The binder covers a mostly helical surface of a DUF4145 domain-containing protein from a candidate division SR1 bacterium. Small and aliphatic side chains form a nonpolar patch there, bordered by lysines, arginines and glutamates. The binder is a helical minibinder of 76 residues. All structures and binding outcomes described here come from computation, and none has been tested experimentally.

Target sequence: MPHTDMSESVKKIYNEARDIAGKSPRAAAALLRLALEKLTEELGETEGALNTRIGNLKKKGLPERAIQALDIVRITANEGASHLRQIDLTGSDNAEIVNQLFFLLNFIVEHVITVNNQLDAMYANLPPDKKQGIVDRDKQS

Starting binder sequence: SKREAEALRALILRHLVREKLGEDDDIDDDDLEEEAQESLSDEDKEKLDAEFEAGDFDGMTDVLRDAAEAFVKARQ

Predicted starting complex, target first:
């Protein structure tokens, strides 16, 4: 199931990938790579290859585990890379690998969007004088 | 397979075209998918079939991004 905090645009691609995954794990993986492109766009990276976008997101301070998940999806969803064949060396089928990609997309949304939204809400509810104290501390350092 | 390749490129192309058209164009997604896919040249279809069989999904997306741009420009 797509994460509830996933945008409608990303959810649409996710759901279409889910619908085709039983018939074509390869097509599902390709759609999930497209979903990742859209997600990075929504996170503020609208230009360039996914590798470059993810590097820029790392520089912007996204959590390391989210960056790792982004890179796993980027590399694994591209069948031109040897990673799918290496991951599948133990006889696992492509459906299992694709299910991991669905999980990783939800993981990224949770740790980049959901957690930040919750923290923003909690921080916004702090008393204004205490928030001003934080601002004053960070200016003087 | 050829059916898989057709299904995948139709979905990708529709998403790419919708991105460029945005919310200002209220064409139905099923109509958009059909019209955009019909705009693909035989040359592009052959290339997309080969890229799908090779697992070159980055190559497929590059072809389809160019096709989406052309479709949107022709629509204006």
């Amino acid at each position: 199931m797509p994460h509830t905090d996933m945008s409608e645009s990303v959810k649409k691609i996710y759901n279409e990938a889910r619908d085709i995954a039983g018939k074509s794990p390869r097509a599902a993986a390709a759609l999930l790579r497209l979903a990742l492109e859209k997600l990075t766009e929504e996170l503020g990276e609208t230009e360039g290859a996914l590798n470059t976008r993810i590097g820029n997101l790392k520089k912007k301070g996204l959590p390391e585990r989210a960056i790792q998940a982004l890179d796993i999806v980027r590399i694994t969803a591209n069948e031109g890379a040897s990673h799918l064949r290496q991951i599948d060396l133990t006889g696992s089928d492509n459906a299992e690998i694709v299910n991991q990609l669905f999980f990783l997309l939800n993981f990224i949304v949770e740790h980049v969007i959901t957690v930040n939204n919750q923290l923003d809400a909690m921080y916004a509810n702090l008393p204004p004088d205490k928030k001003q104290g934080i601002v004053d501390r960070d200016k003087q350092s | 397979s050829k059916r898989e390749a057709e299904a995948l490129r139709a979905l990708i192309l529709r998403h790419l075209v919708r991105e460029k058209l945005g919310e200002d164009d209220d064409i139905d997604d099923d109509d958009l998918e059909e019209e955009a896919q019909e705009s693909l040249s035989d040359e592009d279809k052959e290339k997309l079939d080969a890229e799908f069989e090779a697992g070159d999904f980055d190559g497929m997306t590059d072809v389809l991004r160019d096709a989406a741009e052309a479709f949107v420009k022709a629509r204006q």

At the start, the binder's first helix lies along the target's I13, E16, S24, A27, A30, L31 and L34. Its third and fourth helices reach the target's R26, A30, R33 and E37. Each step makes one or more replacements in the incumbent, the best design up to that point, and is compared with it. Replacements always refer to the binder.

In step 1, E53L+R65Q makes predicted binding much weaker. In the incumbent, the binder's E53, in the third helix, only grazes the target's R26, while its R65, in the fourth helix, forms a salt bridge with the target's E37. The variant cannot be placed on the target with confidence, so its contacts are unknown. Glutamine has no charge with which to keep the salt bridge, which may contribute, but the two replacements cannot be separated. The starting design remains the incumbent.

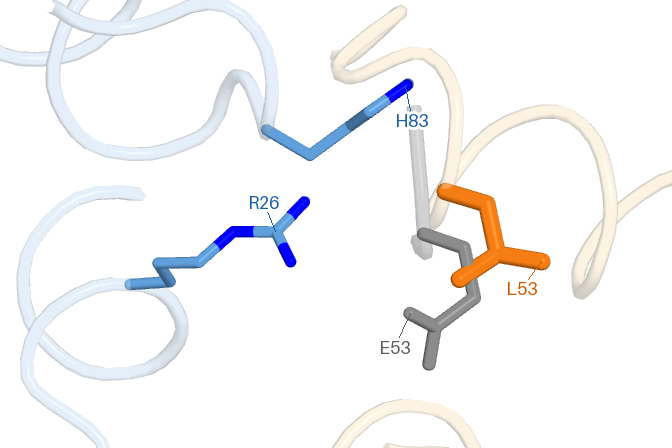
E53L near the target's R26 and H83, with the old side chain in gray, the new one in orange and target residues in blue. Only one of the repeated predictions is pictured each time, with dashes for its possible hydrogen bonds; a bond that most other predictions lack is treated as absent in the text.

With E4W applied in step 2, binding to the target is expected to be reduced. The binder's E4, near the beginning of the first helix, rests against the target's loop residue S24 and hydrogen bonds to it. No reliable arrangement of the complex emerges with tryptophan. A bulky, uncharged ring is probably a poor substitute for a carboxylate that can accept a hydrogen bond at this polar edge. E4 is kept.

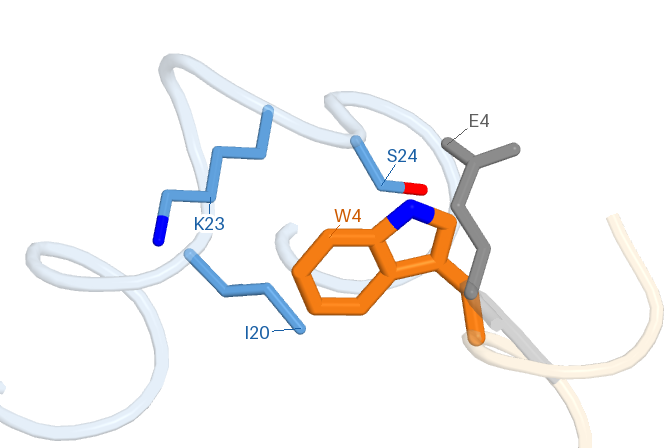
E4W and the target's I20, K23 and S24.

After L11M in step 3, the binder is predicted to hold the target more tightly than the incumbent does. The binder's L11, in the first helix, lies against the target's E16 and L31, whereas methionine keeps only the contact with L31. Its unbranched, flexible chain may fit the nonpolar surface more comfortably without crowding the glutamate, although no new contact accounts for the gain. L11M is carried forward.

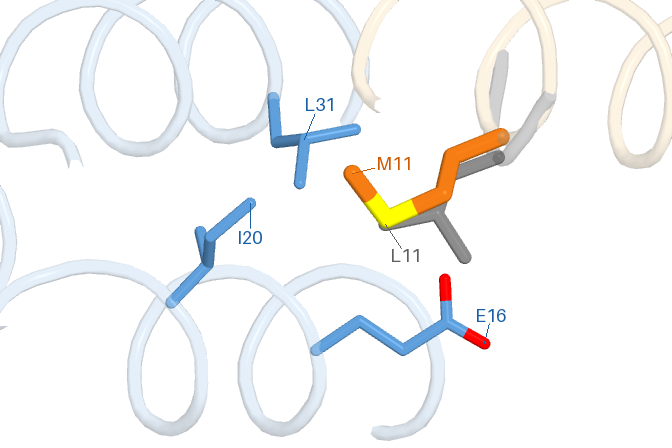
L11M among the target's E16, I20 and L31.

In step 4, L8A+E51L makes computed binding much stronger. The binder's L8, in the first helix, spans the target's A27, A30 and L31, while alanine touches only A27. Position 51, in the third helix, has no lasting target contact as glutamate or as leucine. New packing appears elsewhere, with the binder's I12, F52 and F57 meeting the target's A30, A27 and A29, respectively.

One interpretation is that the smaller residue at position 8 lets the surrounding side chains settle onto this alanine-rich surface. E51L could also act through the binder's own fold, however, and neither replacement is tested alone. Both join L11M in the new incumbent.

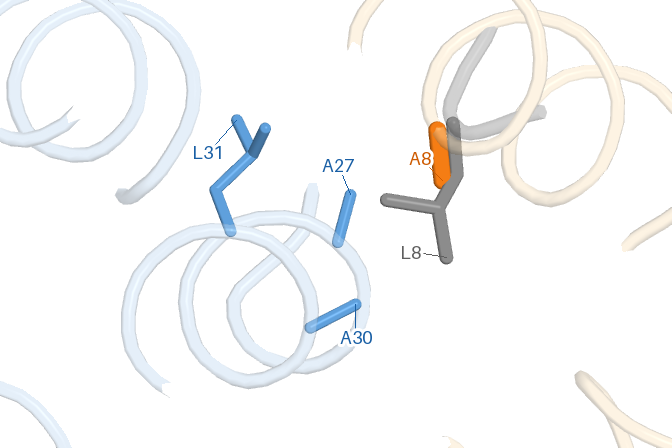
L8A facing the target's A27, A30 and L31.

With R3E+Q37F applied in step 5, modelled binding is reduced. Neither position 3, in the binder's first helix, nor position 37, in its second, engages the target steadily before or after. The binder's M11 gains packing against the target's I20, and its R65 moves away from the like-charged R53 of the target. Neither shift looks harmful, so the contacts leave the decline unexplained. The pair is discarded.

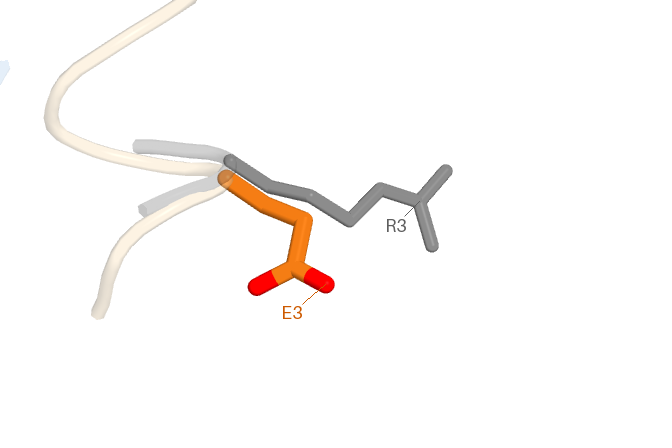
R3E, with no target residue near enough to be drawn.

After E4R in step 6, the binder is predicted to hold the target far more loosely than the incumbent does. Arginine still touches the target's S24 but gives up glutamate's hydrogen bond to it, instead lying against the target's K23 and bonding to that residue's backbone. The charge reversal puts a cation beside a lysine, which is likely to be unfavorable. Taken with E4W, this suggests that the site prefers an acidic hydrogen bond acceptor. E4 again stays.

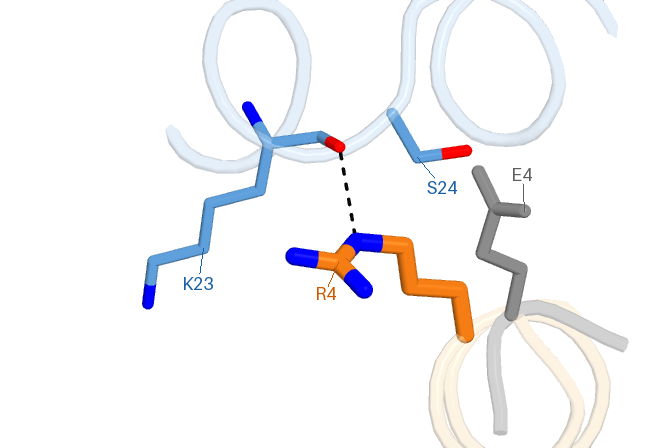
E4R beside the target's K23 and S24.

In step 7, E33Q+A67N makes no appreciable difference to predicted binding. These positions, in the binder's second and fourth helices, have no steady target contact with either the old or the new residues. Hydrogen bonds from the backbone of the binder's E53 and A54 to the target's R85 and S82 disappear, apparently at little cost. The incumbent is unchanged.

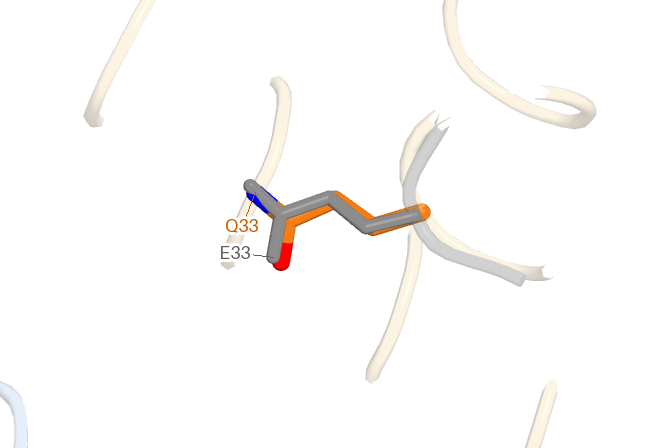
E33Q, which has no target residue close enough to show.

With E4M+F52I applied in step 8, binding is expected to be greatly reduced. In the incumbent, the binder's E4 hydrogen bonds to the target's S24, and its F52, in the third helix, packs against the target's R26 and A27. The variant yields no trustworthy model of the complex. Methionine lacks the carboxylate, as did the earlier residues tried at position 4, and isoleucine exchanges a flat ring for a shorter, branched chain. Either could be responsible, and neither is retained.

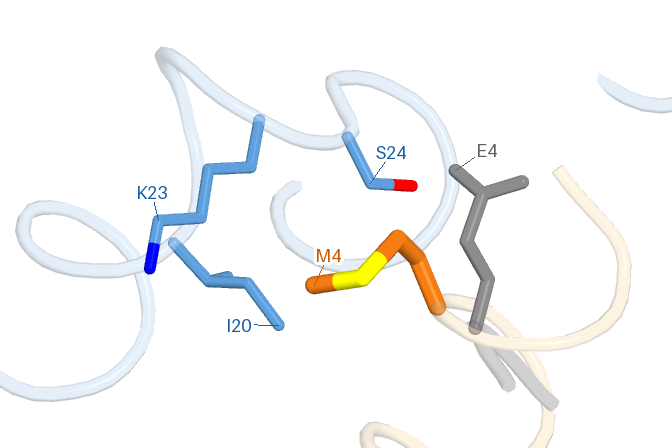
E4M with the target's I20, K23 and S24.

After D66E in step 9, the binder is predicted to hold the target about as tightly as the incumbent does. Position 66 of the binder lies in the fourth helix and makes no persistent target contact as either residue. Adding a methylene group while preserving the charge presumably changes little at such a site. D66 remains.

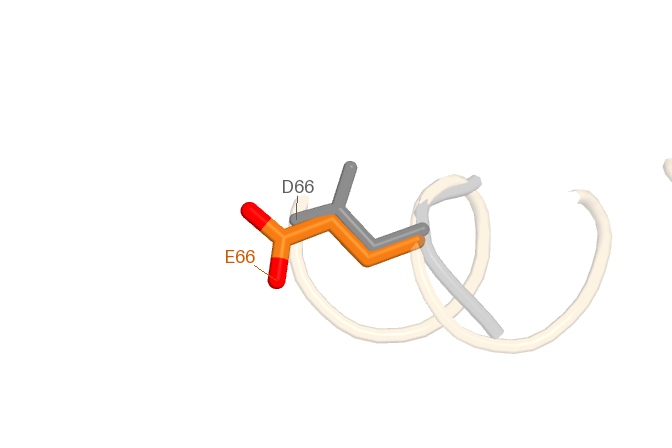
D66E, too far from the target for any of its residues to be drawn.

In step 10, L16E+F52Y makes modelled binding much weaker. The binder's L16, in the first helix, only brushes the target's L34, while its F52 rests on the target's R26 and A27. The variant's position on the target is too uncertain to read contacts from. Both replacements add polarity around the nonpolar patch, as a charge in one case and a hydroxyl in the other, and burying either could be costly. Their shares cannot be distinguished, and the incumbent stands.

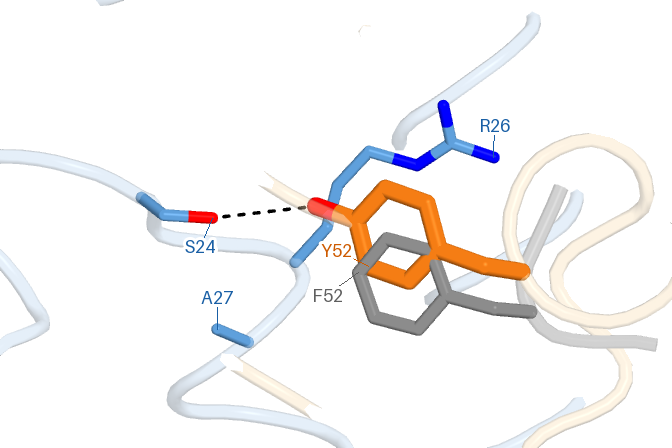
F52Y near the target's S24, R26 and A27.

With E19Q+R65I applied in step 11, predicted binding is reduced. The binder's E19, in the first helix, forms a salt bridge with the target's K38 while sitting near the like-charged E41. Glutamine trades this arrangement for a hydrogen bond to E41. Isoleucine at position 65 loses the salt bridge to the target's E37, along with the proximity to the target's R53. The ion pairs seem together to be worth more than relief from the neighboring repulsions, so E19 and R65 stay.

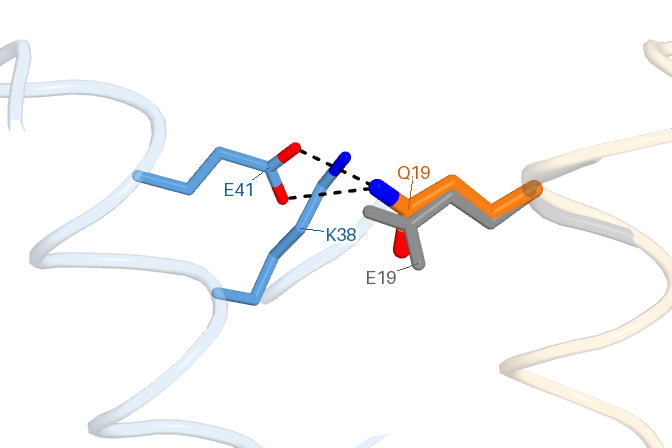
E19Q and the target's K38 and E41.

After F52Y+E53N in step 12, the binder is expected to hold the target more loosely than the incumbent does. Tyrosine preserves phenylalanine's packing against the target's R26 and A27, and adds hydrogen bonds to the target's S24 and the backbone of A27. The binder's backbone at positions 52 and 53 now bonds to the target's R26, and position 53 lets go of the target's R85. The binder's A54 also loses the target's S82, and its F57 loses the target's A81. The new hydrogen bonds may fail to repay the cost of removing water from polar groups. Neither replacement is adopted.

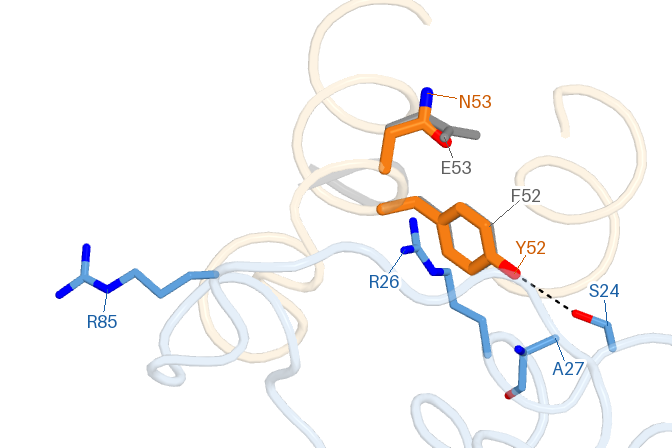
F52Y+E53N with the target's S24, R26, A27 and R85.

In step 13, Q37F makes computed binding weaker. Neither glutamine nor phenylalanine at this position in the binder's second helix has steady contact with the target. The only change is a new hydrogen bond from the backbone of the binder's D58 to the target's N78, which does not explain a loss. An indirect effect on the binder's structure is possible. Q37F alone could therefore account for the result of step 5, leaving the effect of R3E unresolved. Q37 is kept.

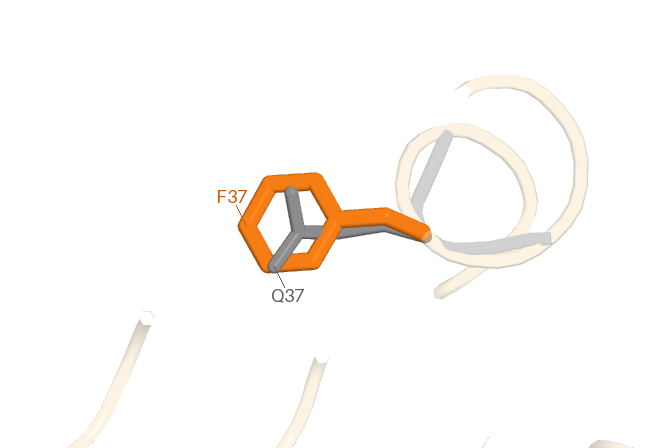
Q37F, with no target residue within drawing distance.

With E53D+A54R applied in step 14, binding is predicted to be roughly maintained. The backbone hydrogen bond at the binder's position 53 switches from the target's R85 to its R26. Arginine at position 54 gives up alanine's backbone bond to the target's S82 and only skims R26, while the binder's F57 loses the target's A81. These backbone bonds thus appear dispensable or interchangeable. Similar changes accompany step 12, which casts suspicion on the tyrosine there, although asparagine is not excluded. The incumbent is retained.

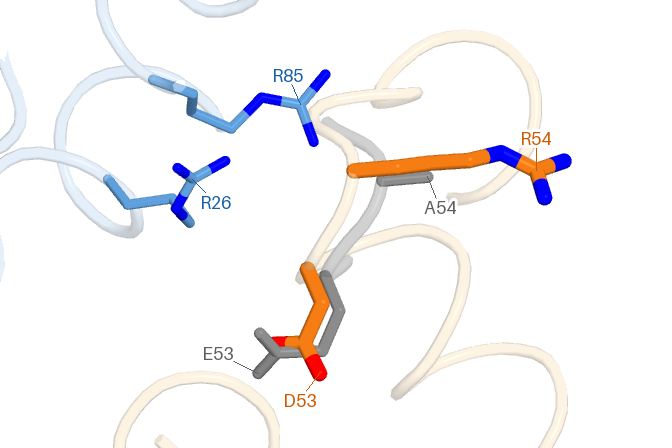
E53D+A54R near the target's R26 and R85.

After H15Q in step 15, the binder is predicted to hold the target far more loosely than the incumbent does. The binder's H15, in the first helix, packs against the target's K12, I13 and L34 and hydrogen bonds to the target's E16. Glutamine keeps these interactions except for the packing on K12. Farther away, the binder's E53 and F57 lose the target's R85 and R26, respectively, while its M11 gains the target's I20. The size of the decline suggests that the rigid, flat imidazole seats the binder in a way that a flexible amide cannot. H15 stays.

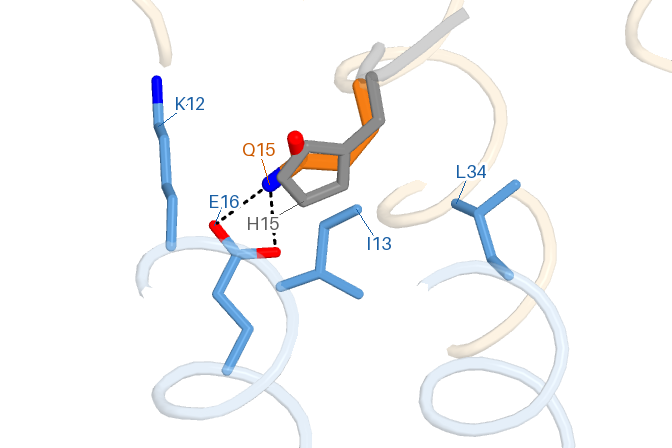
H15Q among the target's K12, I13, E16 and L34.

In step 16, A8G+I12M makes predicted binding weaker. Glycine retains only a trace of alanine's contact with the target's A27. The binder's I12, one helical turn along, packs against the target's A30 and L34, whereas methionine reaches only L34. The binder's L16 gains packing on L34, and its A54 loses the backbone bond to the target's S82. Thinner coverage of the target's alanines is a plausible cause, as is glycine's tendency to destabilize helices, but neither replacement is isolated. Both are dropped.

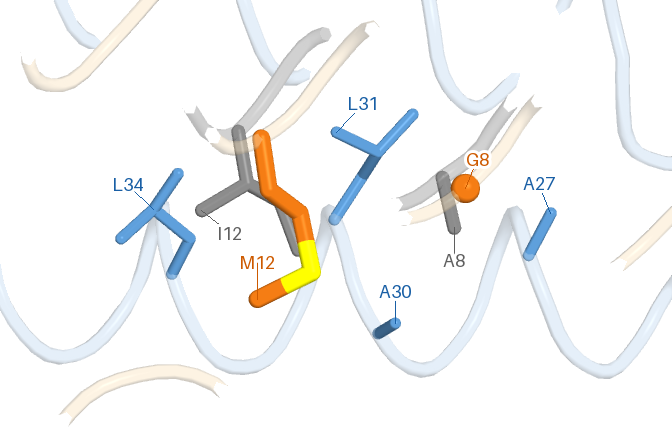
A8G+I12M opposite the target's A27, A30, L31 and L34.

With F57Q applied in step 17, modelled binding is greatly reduced. The binder's F57, in the fourth helix, is surrounded by the target's R26, A29, A30, R33, A77 and A81. Glutamine packs only against A30, R33 and the target's N78, with hydrogen bonds to N78 and the backbone of A77. The binder's F52 also leaves the target's A27, and the backbone bonds of its E53 and A54 are lost. A pocket lined by alanine methyl groups and arginine side chains probably needs a large nonpolar ring to fill it. F57 is kept.

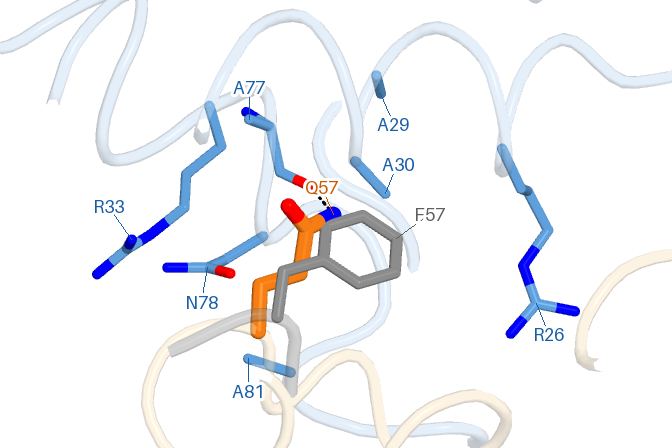
F57Q with the target's R26, A29, A30, R33, A77, N78 and A81.

After R14L+D58E in step 18, the binder is expected to hold the target far more loosely than the incumbent does. The binder's R14, in the first helix, forms a salt bridge with the target's E16 despite lying near the target's K12, and leucine makes no steady contact. The binder's D58, in the fourth helix, pairs with the target's R33 and hydrogen bonds to the target's N78. Glutamate keeps that salt bridge and packs against R33, but loses N78.

The binder's I12, A54 and F57 also lose the target's A30, S82 and R33, respectively, while its M11 gains the target's I20. The missing salt bridge at position 14 and crowding by the longer acid at position 58 are both possible causes. The pair is not adopted.

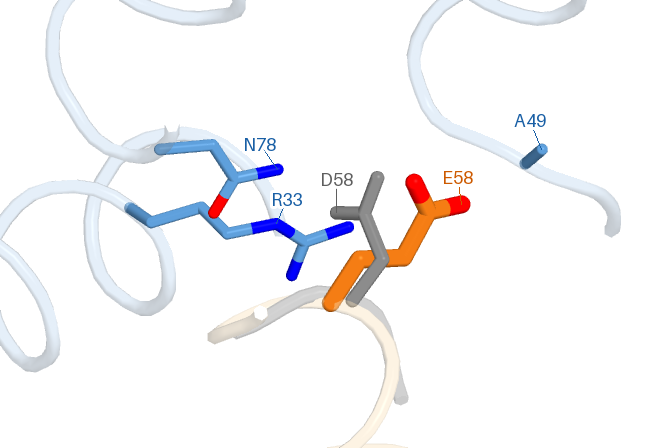
D58E near the target's R33, A49 and N78.

The best design overall is the incumbent from step 4, which carries L8A+L11M+E51L. It is predicted to bind far better than the starting design, and its interface is modelled with confidence.

Final binder sequence: SKREAEAARAMILRHLVREKLGEDDDIDDDDLEEEAQESLSDEDKEKLDALFEAGDFDGMTDVLRDAAEAFVKARQ

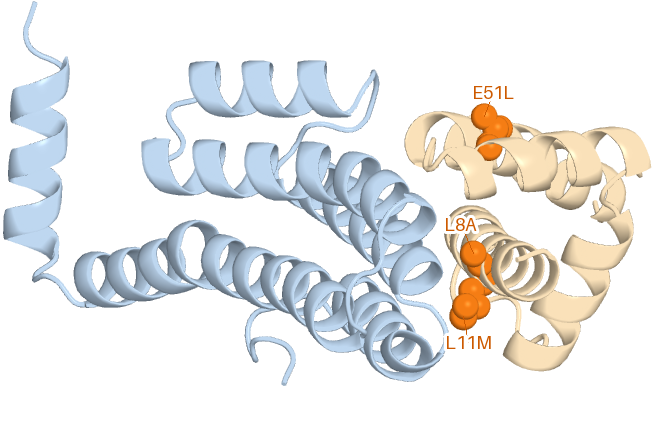
The whole final complex, with the target in pale blue, the binder in pale orange and the side chains that differ from the start as orange spheres.

The predictions favor a binder that fits closely onto the target's nonpolar patch and pairs with the charges around it. Single replacements give the clearest support to phenylalanine at binder position 57, in the target's alanine-lined pocket, and histidine at 15, against the target's K12, I13, E16 and L34. They also support glutamate at 4, beside the target's S24, and methionine at 11, on the target's L31. Combined replacements point less certainly to alanine at 8, introduced together with leucine at 51, isoleucine at 12 and unsubstituted phenylalanine at 52, which cover the target's A27, A30 and L34.

Around the patch, the predictions favor keeping the binder's R14, E19, D58 and R65 opposite the target's E16, K38, R33 and E37, respectively, although none is tested alone. They disfavor a bulky aromatic or positive residue at position 4, glutamine in place of the ring at 15 or 57, and phenylalanine at 37, even though that position does not steadily touch the target. Added hydrogen bonds at the expense of close packing bring no predicted advantage on this surface.